# A helical minibinder against a head decoration protein

A tryptophan lies on one strand of the head decoration protein from Enterobacteriaceae, at a site it shares with a loop bearing valine, leucine and proline. An 81-residue helical minibinder was modelled against this surface, and a script made replacements one at a time, each on the running best. All structures and effects described here came from a prediction model, and binding was never measured.

Target sequence: MTFKTITQQRDEKRIFAGNDTAHTATGINGITTATPALTPLMLEAATGKLVAWDGQSAGTAVGVLVLPLEGTEGQLTYWKSGTFATEALLWPENVDAVKKANAFVGSAISHAALP

Starting binder sequence: SNNMSYDELRQRAEDLLQRLVEAPDDDKELVEELFRIFSEGYKNPRVRKRMDKVYNEIRLMFSEKRQKRIEEGYERLLAAQ

This is the structural model for those sequences.
Amino acid sequence: MTFKTITQQRDEKRIFAGNDTAHTATGINGITTATPALTPLMLEAATGKLVAWDGQSAGTAVGVLVLPLEGTEGQLTYWKSGTFATEALLWPENVDAVKKANAFVGSAISHAALP
Amino acid sequence: SNNMSYDELRQRAEDLLQRLVEAPDDDKELVEELFRIFSEGYKNPRVRKRMDKVYNEIRLMFSEKRQKRIEEGYERLLAAQ
Repeated sequence: MTFKTITQQRDEKRIFAGNDTAHTATGINGITTATPALTPLMLEAATGKLVAWDGQSAGTAVGVLVLPLEGTEGQLTYWKSGTFATEALLWPENVDAVKKANAFVGSAISHAALP
Repeated sequence: SNNMSYDELRQRAEDLLQRLVEAPDDDKELVEELFRIFSEGYKNPRVRKRMDKVYNEIRLMFSEKRQKRIEEGYERLLAAQ
């Protein structure tokens, strides 16, 4: 039971790459499928709800999911600020490197490789 | 209370998480409050599995020192069951 689960068992895993204090906020959830923590988020243009960042445009990621979702939640909690480890974030497949680097430009979030 | 749903317990843990991230690593009171929330969730087996997932994600958000303190407190909680 208390044995660290294989999915979470990484004593050396770090999610922050900076020492600035991260802050959370709550938003209206548009995600309808099981979604892991540390998924970058964006606003869905048609609805204004928070959804997984699609990797299509730099500067459109607005947050990072704090806790995993089952897909039934009406609200979600996301990190609205902080410096995250690039390698800890769960990026979409095949994201262009420049769009990934600049995903959060314009937000209070940045990301960098772990030192 | 024993009547709290998973949604209520998850929300309380999320609220404490903001305070835990901001608090000094030696603030034991907030860690103990987090354990009270998990203890409540573990009374109901139907809620427990979902709270385990929440627990595992939350502990990874902190420094190695706080992660260890949280793990030690969690072990004490389970031993008292």

The starting binder met the target mainly through helices 1 and 3. From helix 1, V21 rested on the tryptophan, target W79, while E14 and Q18 hydrogen-bonded to target T77 and T24, respectively. From helix 3, M61 lay against target I15, V66 and W79. Binder R10, E14, V54 and I58 gathered around target L67.

## The tryptophan and its neighbours

The first mutant was V21M, at the helix 1 valine that leaned on target W79. The modelled interface improved, and this mutant became the running best. The methionine kept W79 and also reached target F16, while target H23 exchanged its hydrogen bond with binder E22 for one with Q18. A longer nonpolar side chain probably covered more of this aromatic patch than valine could.

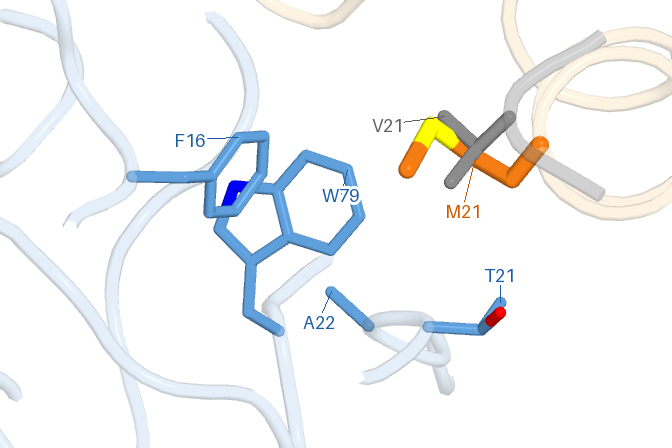
Binder V21M, with the old side chain in gray, the new one in orange, and target F16, T21, A22 and W79 in blue. In every panel, a dashed line is a polar contact in that particular model; only those that persist from model to model count as bonds in the text.

On helix 3, M61L put leucine in place of the methionine that now touched target V66 and W79. Predicted affinity fell sharply. The model could no longer place the binder reliably, which suggested that nonpolar character was not enough here and that the length or flexibility of methionine mattered.

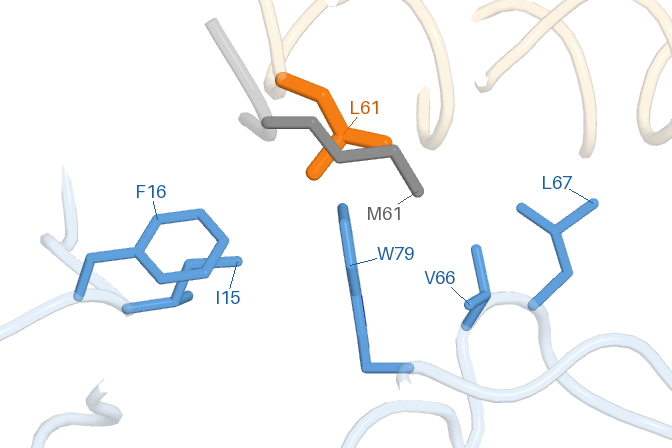
Binder M61L beside target I15, F16, V66, L67 and W79.

## The target's N-terminal stretch

L60V shortened the adjacent binder leucine, which lay against target K13 and I15. The replacement was predicted to be neutral and was not kept. Valine touched the same residues, although the binder shifted on the target, so this position seemed to accept a smaller nonpolar group.

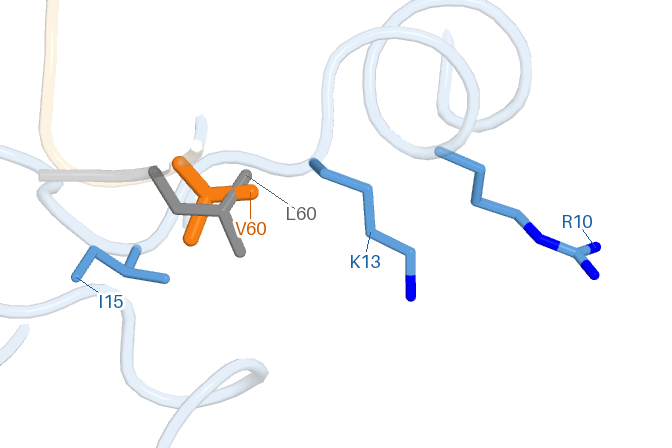
Binder L60V with target R10, K13 and I15.

E71H changed a helix 4 glutamate that only grazed target T7. The modelled interface deteriorated badly. Histidine found no consistent partner, the binder moved, and its I58 lost contact with target L67. The glutamate's faint contact did not explain so large an effect.

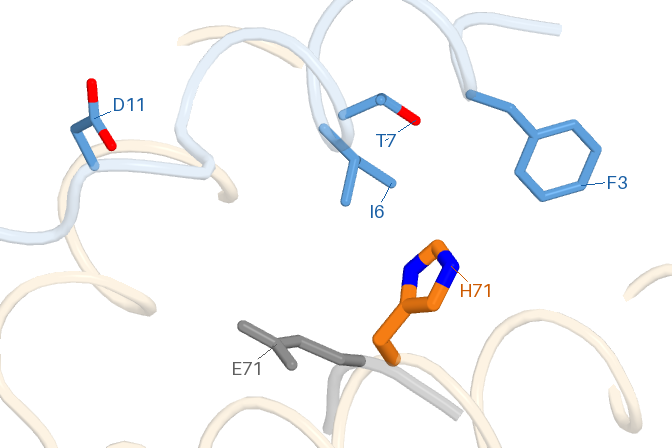
Binder E71H with target F3, I6, T7 and D11.

## The aromatic patch and the adjoining strand

M61A cut the binder methionine lying on target V66 and W79 back to a methyl group. This was predicted to be strongly deleterious, and no dependable binding arrangement emerged. Alanine was presumably too short to reach the nonpolar surface that methionine had covered.

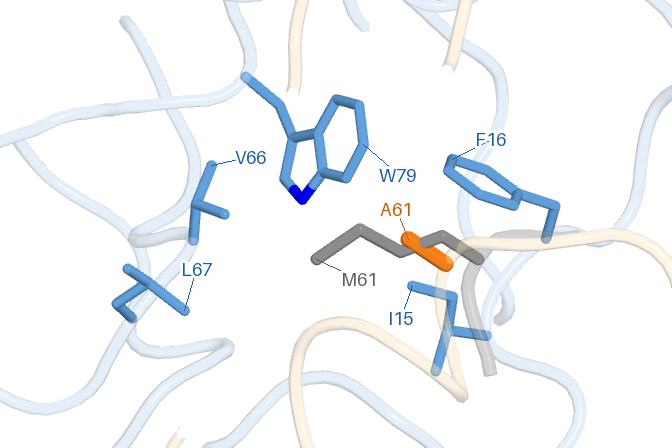
Binder M61A with target I15, F16, V66, L67 and W79.

Q18M exchanged a helix 1 glutamine for methionine. The glutamine had rested against target H23 and hydrogen-bonded to H23, the T24 side chain and the T24 backbone. The replacement was predicted to weaken binding greatly, and the binder's position became uncertain. Methionine is close to glutamine in size but lacks the amide that donates and accepts hydrogen bonds, so the loss of those bonds was the likely cause.

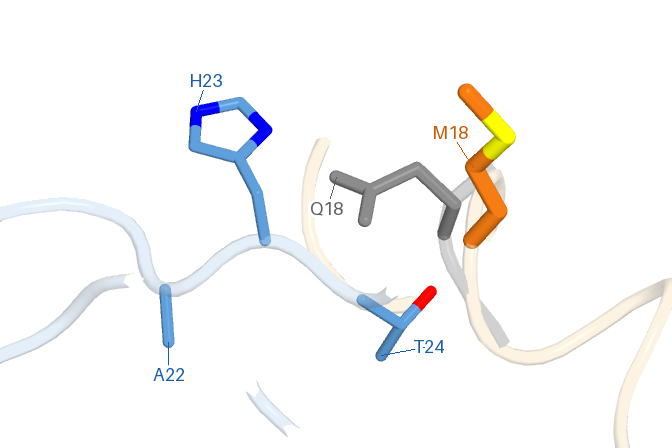
Binder Q18M, laid onto the earlier design's pose, with target A22, H23 and T24.

M61I placed a beta-branched side chain where the binder methionine met target V66 and W79. Predicted affinity fell, though less steeply than with leucine or alanine. Isoleucine held on to W79 but lost V66, as might be expected of a side chain too short to span both. The contacts did not show why it fared better than leucine.

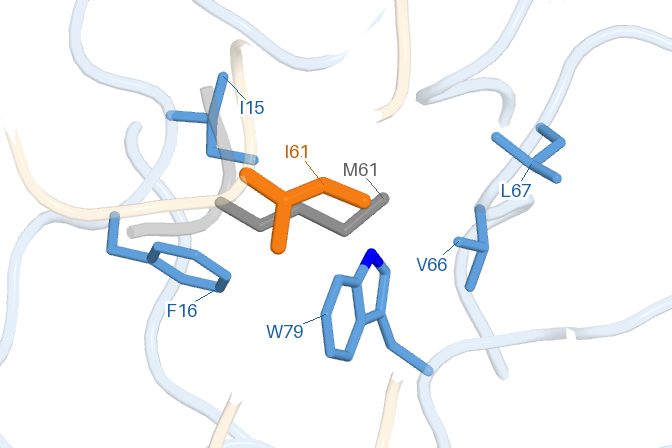
Binder M61I among target I15, F16, V66, L67 and W79.

M21E brought a carboxylate to the binder position where methionine covered target F16 and W79. It was predicted to be very harmful, with no well-defined complex. Glutamate has nearly the reach of methionine, but burying its charge against aromatic rings probably cost too much in lost hydration. Taken with the valine, this suggested that the position needed both length and nonpolar character.

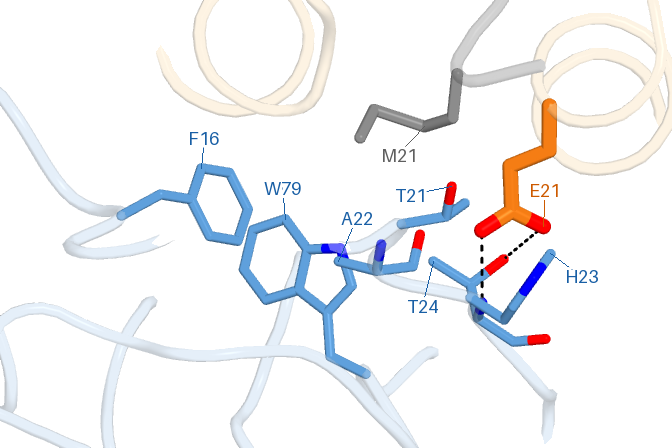
Binder M21E with target F16, A22, H23 and W79.

## The L67 loop and the face of helix 3

R10E reversed the charge of the binder arginine that lay along target L67 and hydrogen-bonded to the backbone of target P68. The modelled interface deteriorated severely, and the binder had no settled placement. Glutamate cannot donate that hydrogen bond, and it may also have been repelled by target E70 and E73 in the same loop.

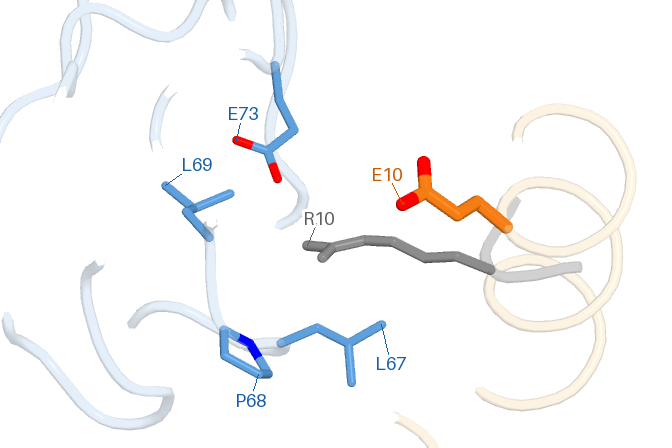
Binder R10E, laid onto the earlier design's pose, with target L67, P68, L69 and E73.

R59P replaced a helix 3 arginine that rested against the target's own R10. A large drop in predicted affinity followed, and the model offered no trustworthy complex. Proline lacks a backbone amide hydrogen and tends to disrupt helices, so it may have disturbed the segment carrying binder L60 and M61. Losing the arginine side chain could also have contributed.

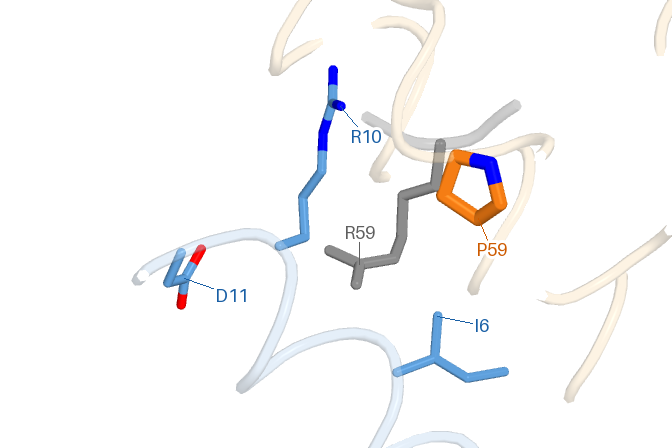
Binder R59P with target I6, R10 and D11.

E57G removed the side chain of a helix 3 glutamate that touched target A37 and P68. The replacement was predicted to be harmful. Glycine merely brushed target L67, and binder K53 came away from P68. New contacts from binder Y6, R10 and L17, to target E70, E73 and L67 respectively, did not compensate. The likely costs were the missing side-chain packing and glycine's poor support for a helix.

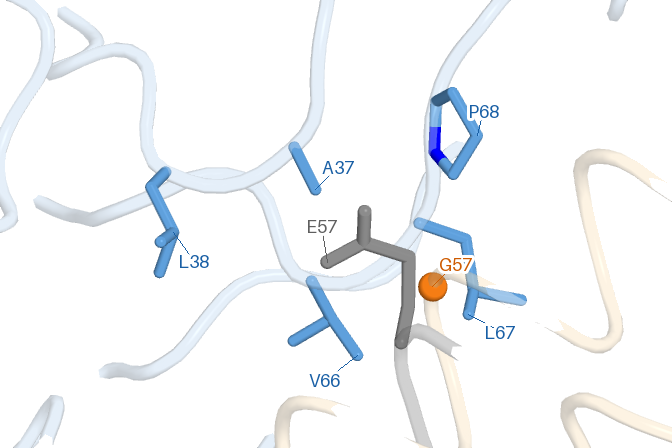
Binder E57G with target A37, L38, V66, L67 and P68.

R59D put a short acidic residue in place of the binder arginine next to target R10. Binding was predicted to weaken markedly, and the docking became unreliable. An aspartate might seem a natural partner for a target arginine, but that arginine is followed by the acidic D11 and E12. With proline and aspartate both costly, the binder arginine's length or positive charge may itself have mattered, although both substitutes are also poor helix formers.

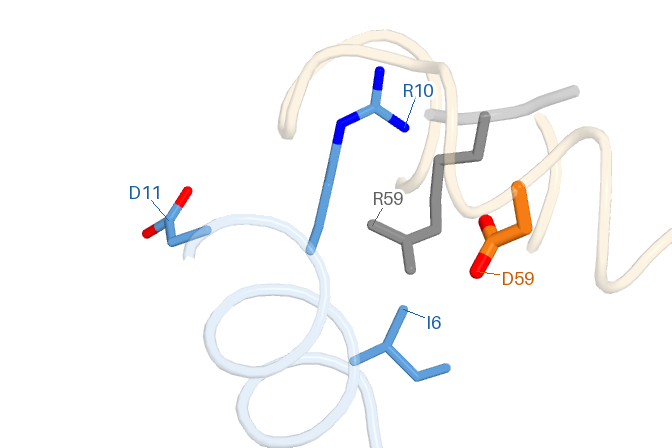
Binder R59D with target I6, R10 and D11.

## The nonpolar surface around V66

M61Q offered an unbranched polar side chain in place of the binder methionine on target V66 and W79. This mutant was predicted to be highly deleterious and gave no convincing bound arrangement. Glutamine roughly matches methionine's shape, so its amide was probably the trouble on this nonpolar surface. Of the residues tried here, only methionine combined reach, flexibility and hydrophobicity.

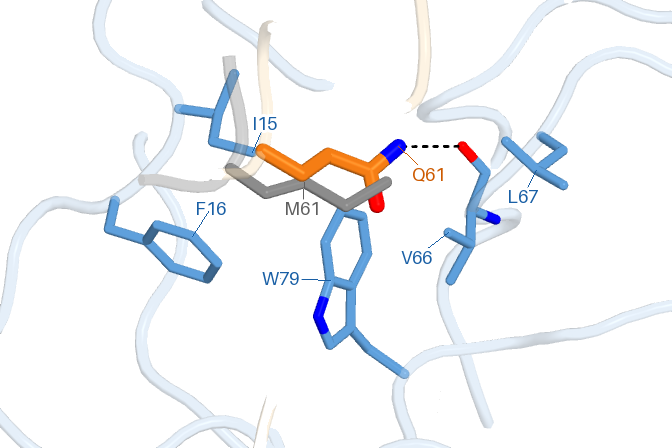
Binder M61Q with target I15, F16, V66, L67 and W79.

L17I moved the branch point of a helix 1 leucine that made only glancing contact with target V66. Predicted affinity rose substantially, and the replacement joined V21M in the running best. Isoleucine settled against target L67. Branching closer to the backbone apparently put nonpolar bulk where that target leucine could meet it, with no change in side-chain size.

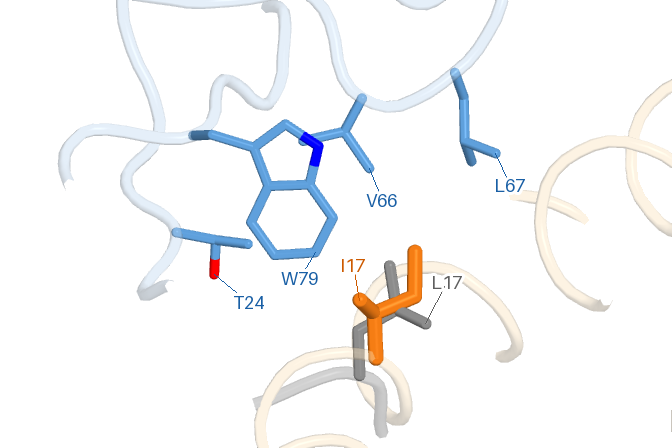
Binder L17I with target T24, V66, L67 and W79.

## The rim, from P68 to T24

K53E reversed the charge of a helix 3 lysine that lay against target P68. The modelled interface improved greatly, making this mutant, with V21M and L17I, the running best. Glutamate still touched P68, but the binder shifted. Its Y6 now lay against target P68 and E70 and hydrogen-bonded to the P68 backbone. Binder R10 gave up its own bond to that backbone, and binder R50 lost its salt bridge to target E70. The gain may have come from this reseating around the tyrosine, though the contact at position 53 did not explain what drove it.

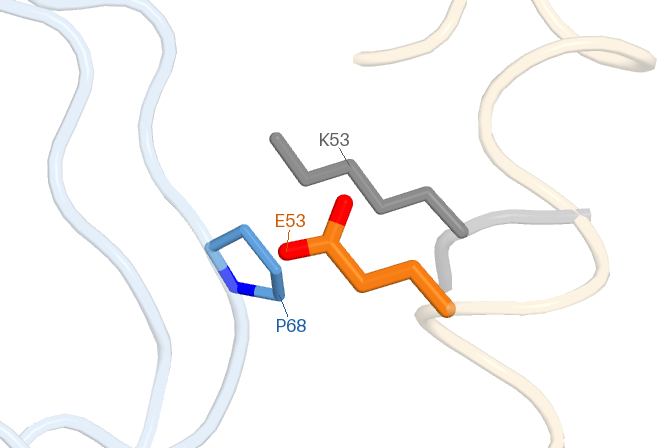
Binder K53E beside target P68.

E57V put a small nonpolar residue in place of the binder glutamate, which by then rested on target A37. Predicted affinity was essentially unchanged, and the running best kept its glutamate. Valine touched target A37 and L38, and the salt bridge from binder R50 to target E70 returned. Set beside the glycine mutant, made on an earlier background, this suggested that having a side chain here mattered more than its charge.

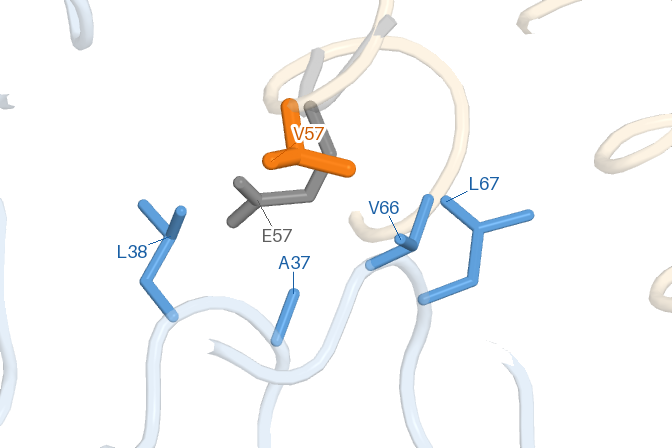
Binder E57V with target A37, L38, V66 and L67.

Q18M was then made on the background containing I17 and E53, where the binder glutamine still lay against target H23 and hydrogen-bonded to H23 and T24, including the T24 backbone. Once more the replacement was predicted to weaken binding greatly, and the model could not settle on a placement. The gains elsewhere had apparently not made these polar contacts dispensable.

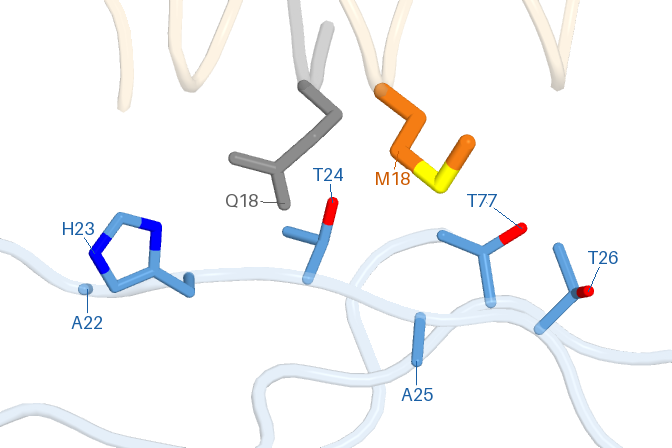
Binder Q18M with target A22, H23, T24, A25, T26 and T77.

## The interface as a whole

The best design of the series carried V21M, L17I and K53E. Its interface was modelled with confidence, and its predicted binding was far better than that of the start.

Final binder sequence: SNNMSYDELRQRAEDLIQRLMEAPDDDKELVEELFRIFSEGYKNPRVRKRMDEVYNEIRLMFSEKRQKRIEEGYERLLAAQ

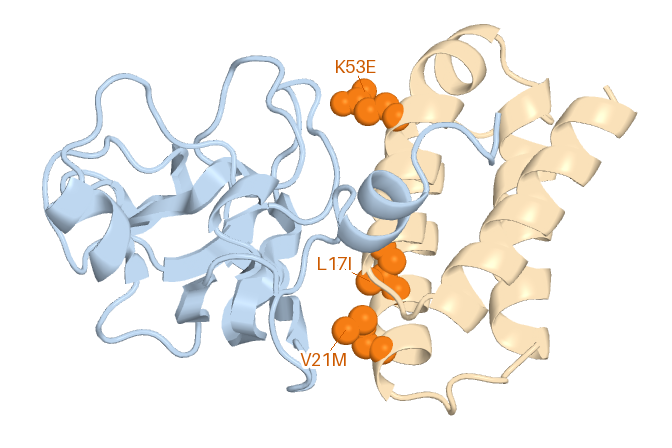
The whole final complex, with the target in pale blue, the binder in pale orange and the side chains that differ from the start as orange spheres.

The predictions favored a closely fitted nonpolar centre over target W79 and L67. That meant long, flexible methionines at binder positions 21 and 61, both on W79, with M21 extending to target F16 and A22 and M61 to target I15. It also meant isoleucine at 17, which touched both L67 and W79 in the final model. Binder E14 and V54 helped cover L67 but were never varied.

Around that centre, the predictions favored glutamine at binder position 18 for hydrogen bonds to target H23 and T24, and glutamate at 53, with binder Y6 nearby on target P68. Arginine was preferred at binder position 10, along target L67 and L69, and at 59, where it ended in a salt bridge with target E12. Binder positions 57 and 60 each tolerated valine.

The changes to avoid, by the same predictions, were shorter, branched or polar residues at binder position 61, loss of the amide at 18, acidic residues at 10, 21 or 59, glycine at 57 and proline at 59. Histidine at 71 was also disfavored, for reasons the contacts left open.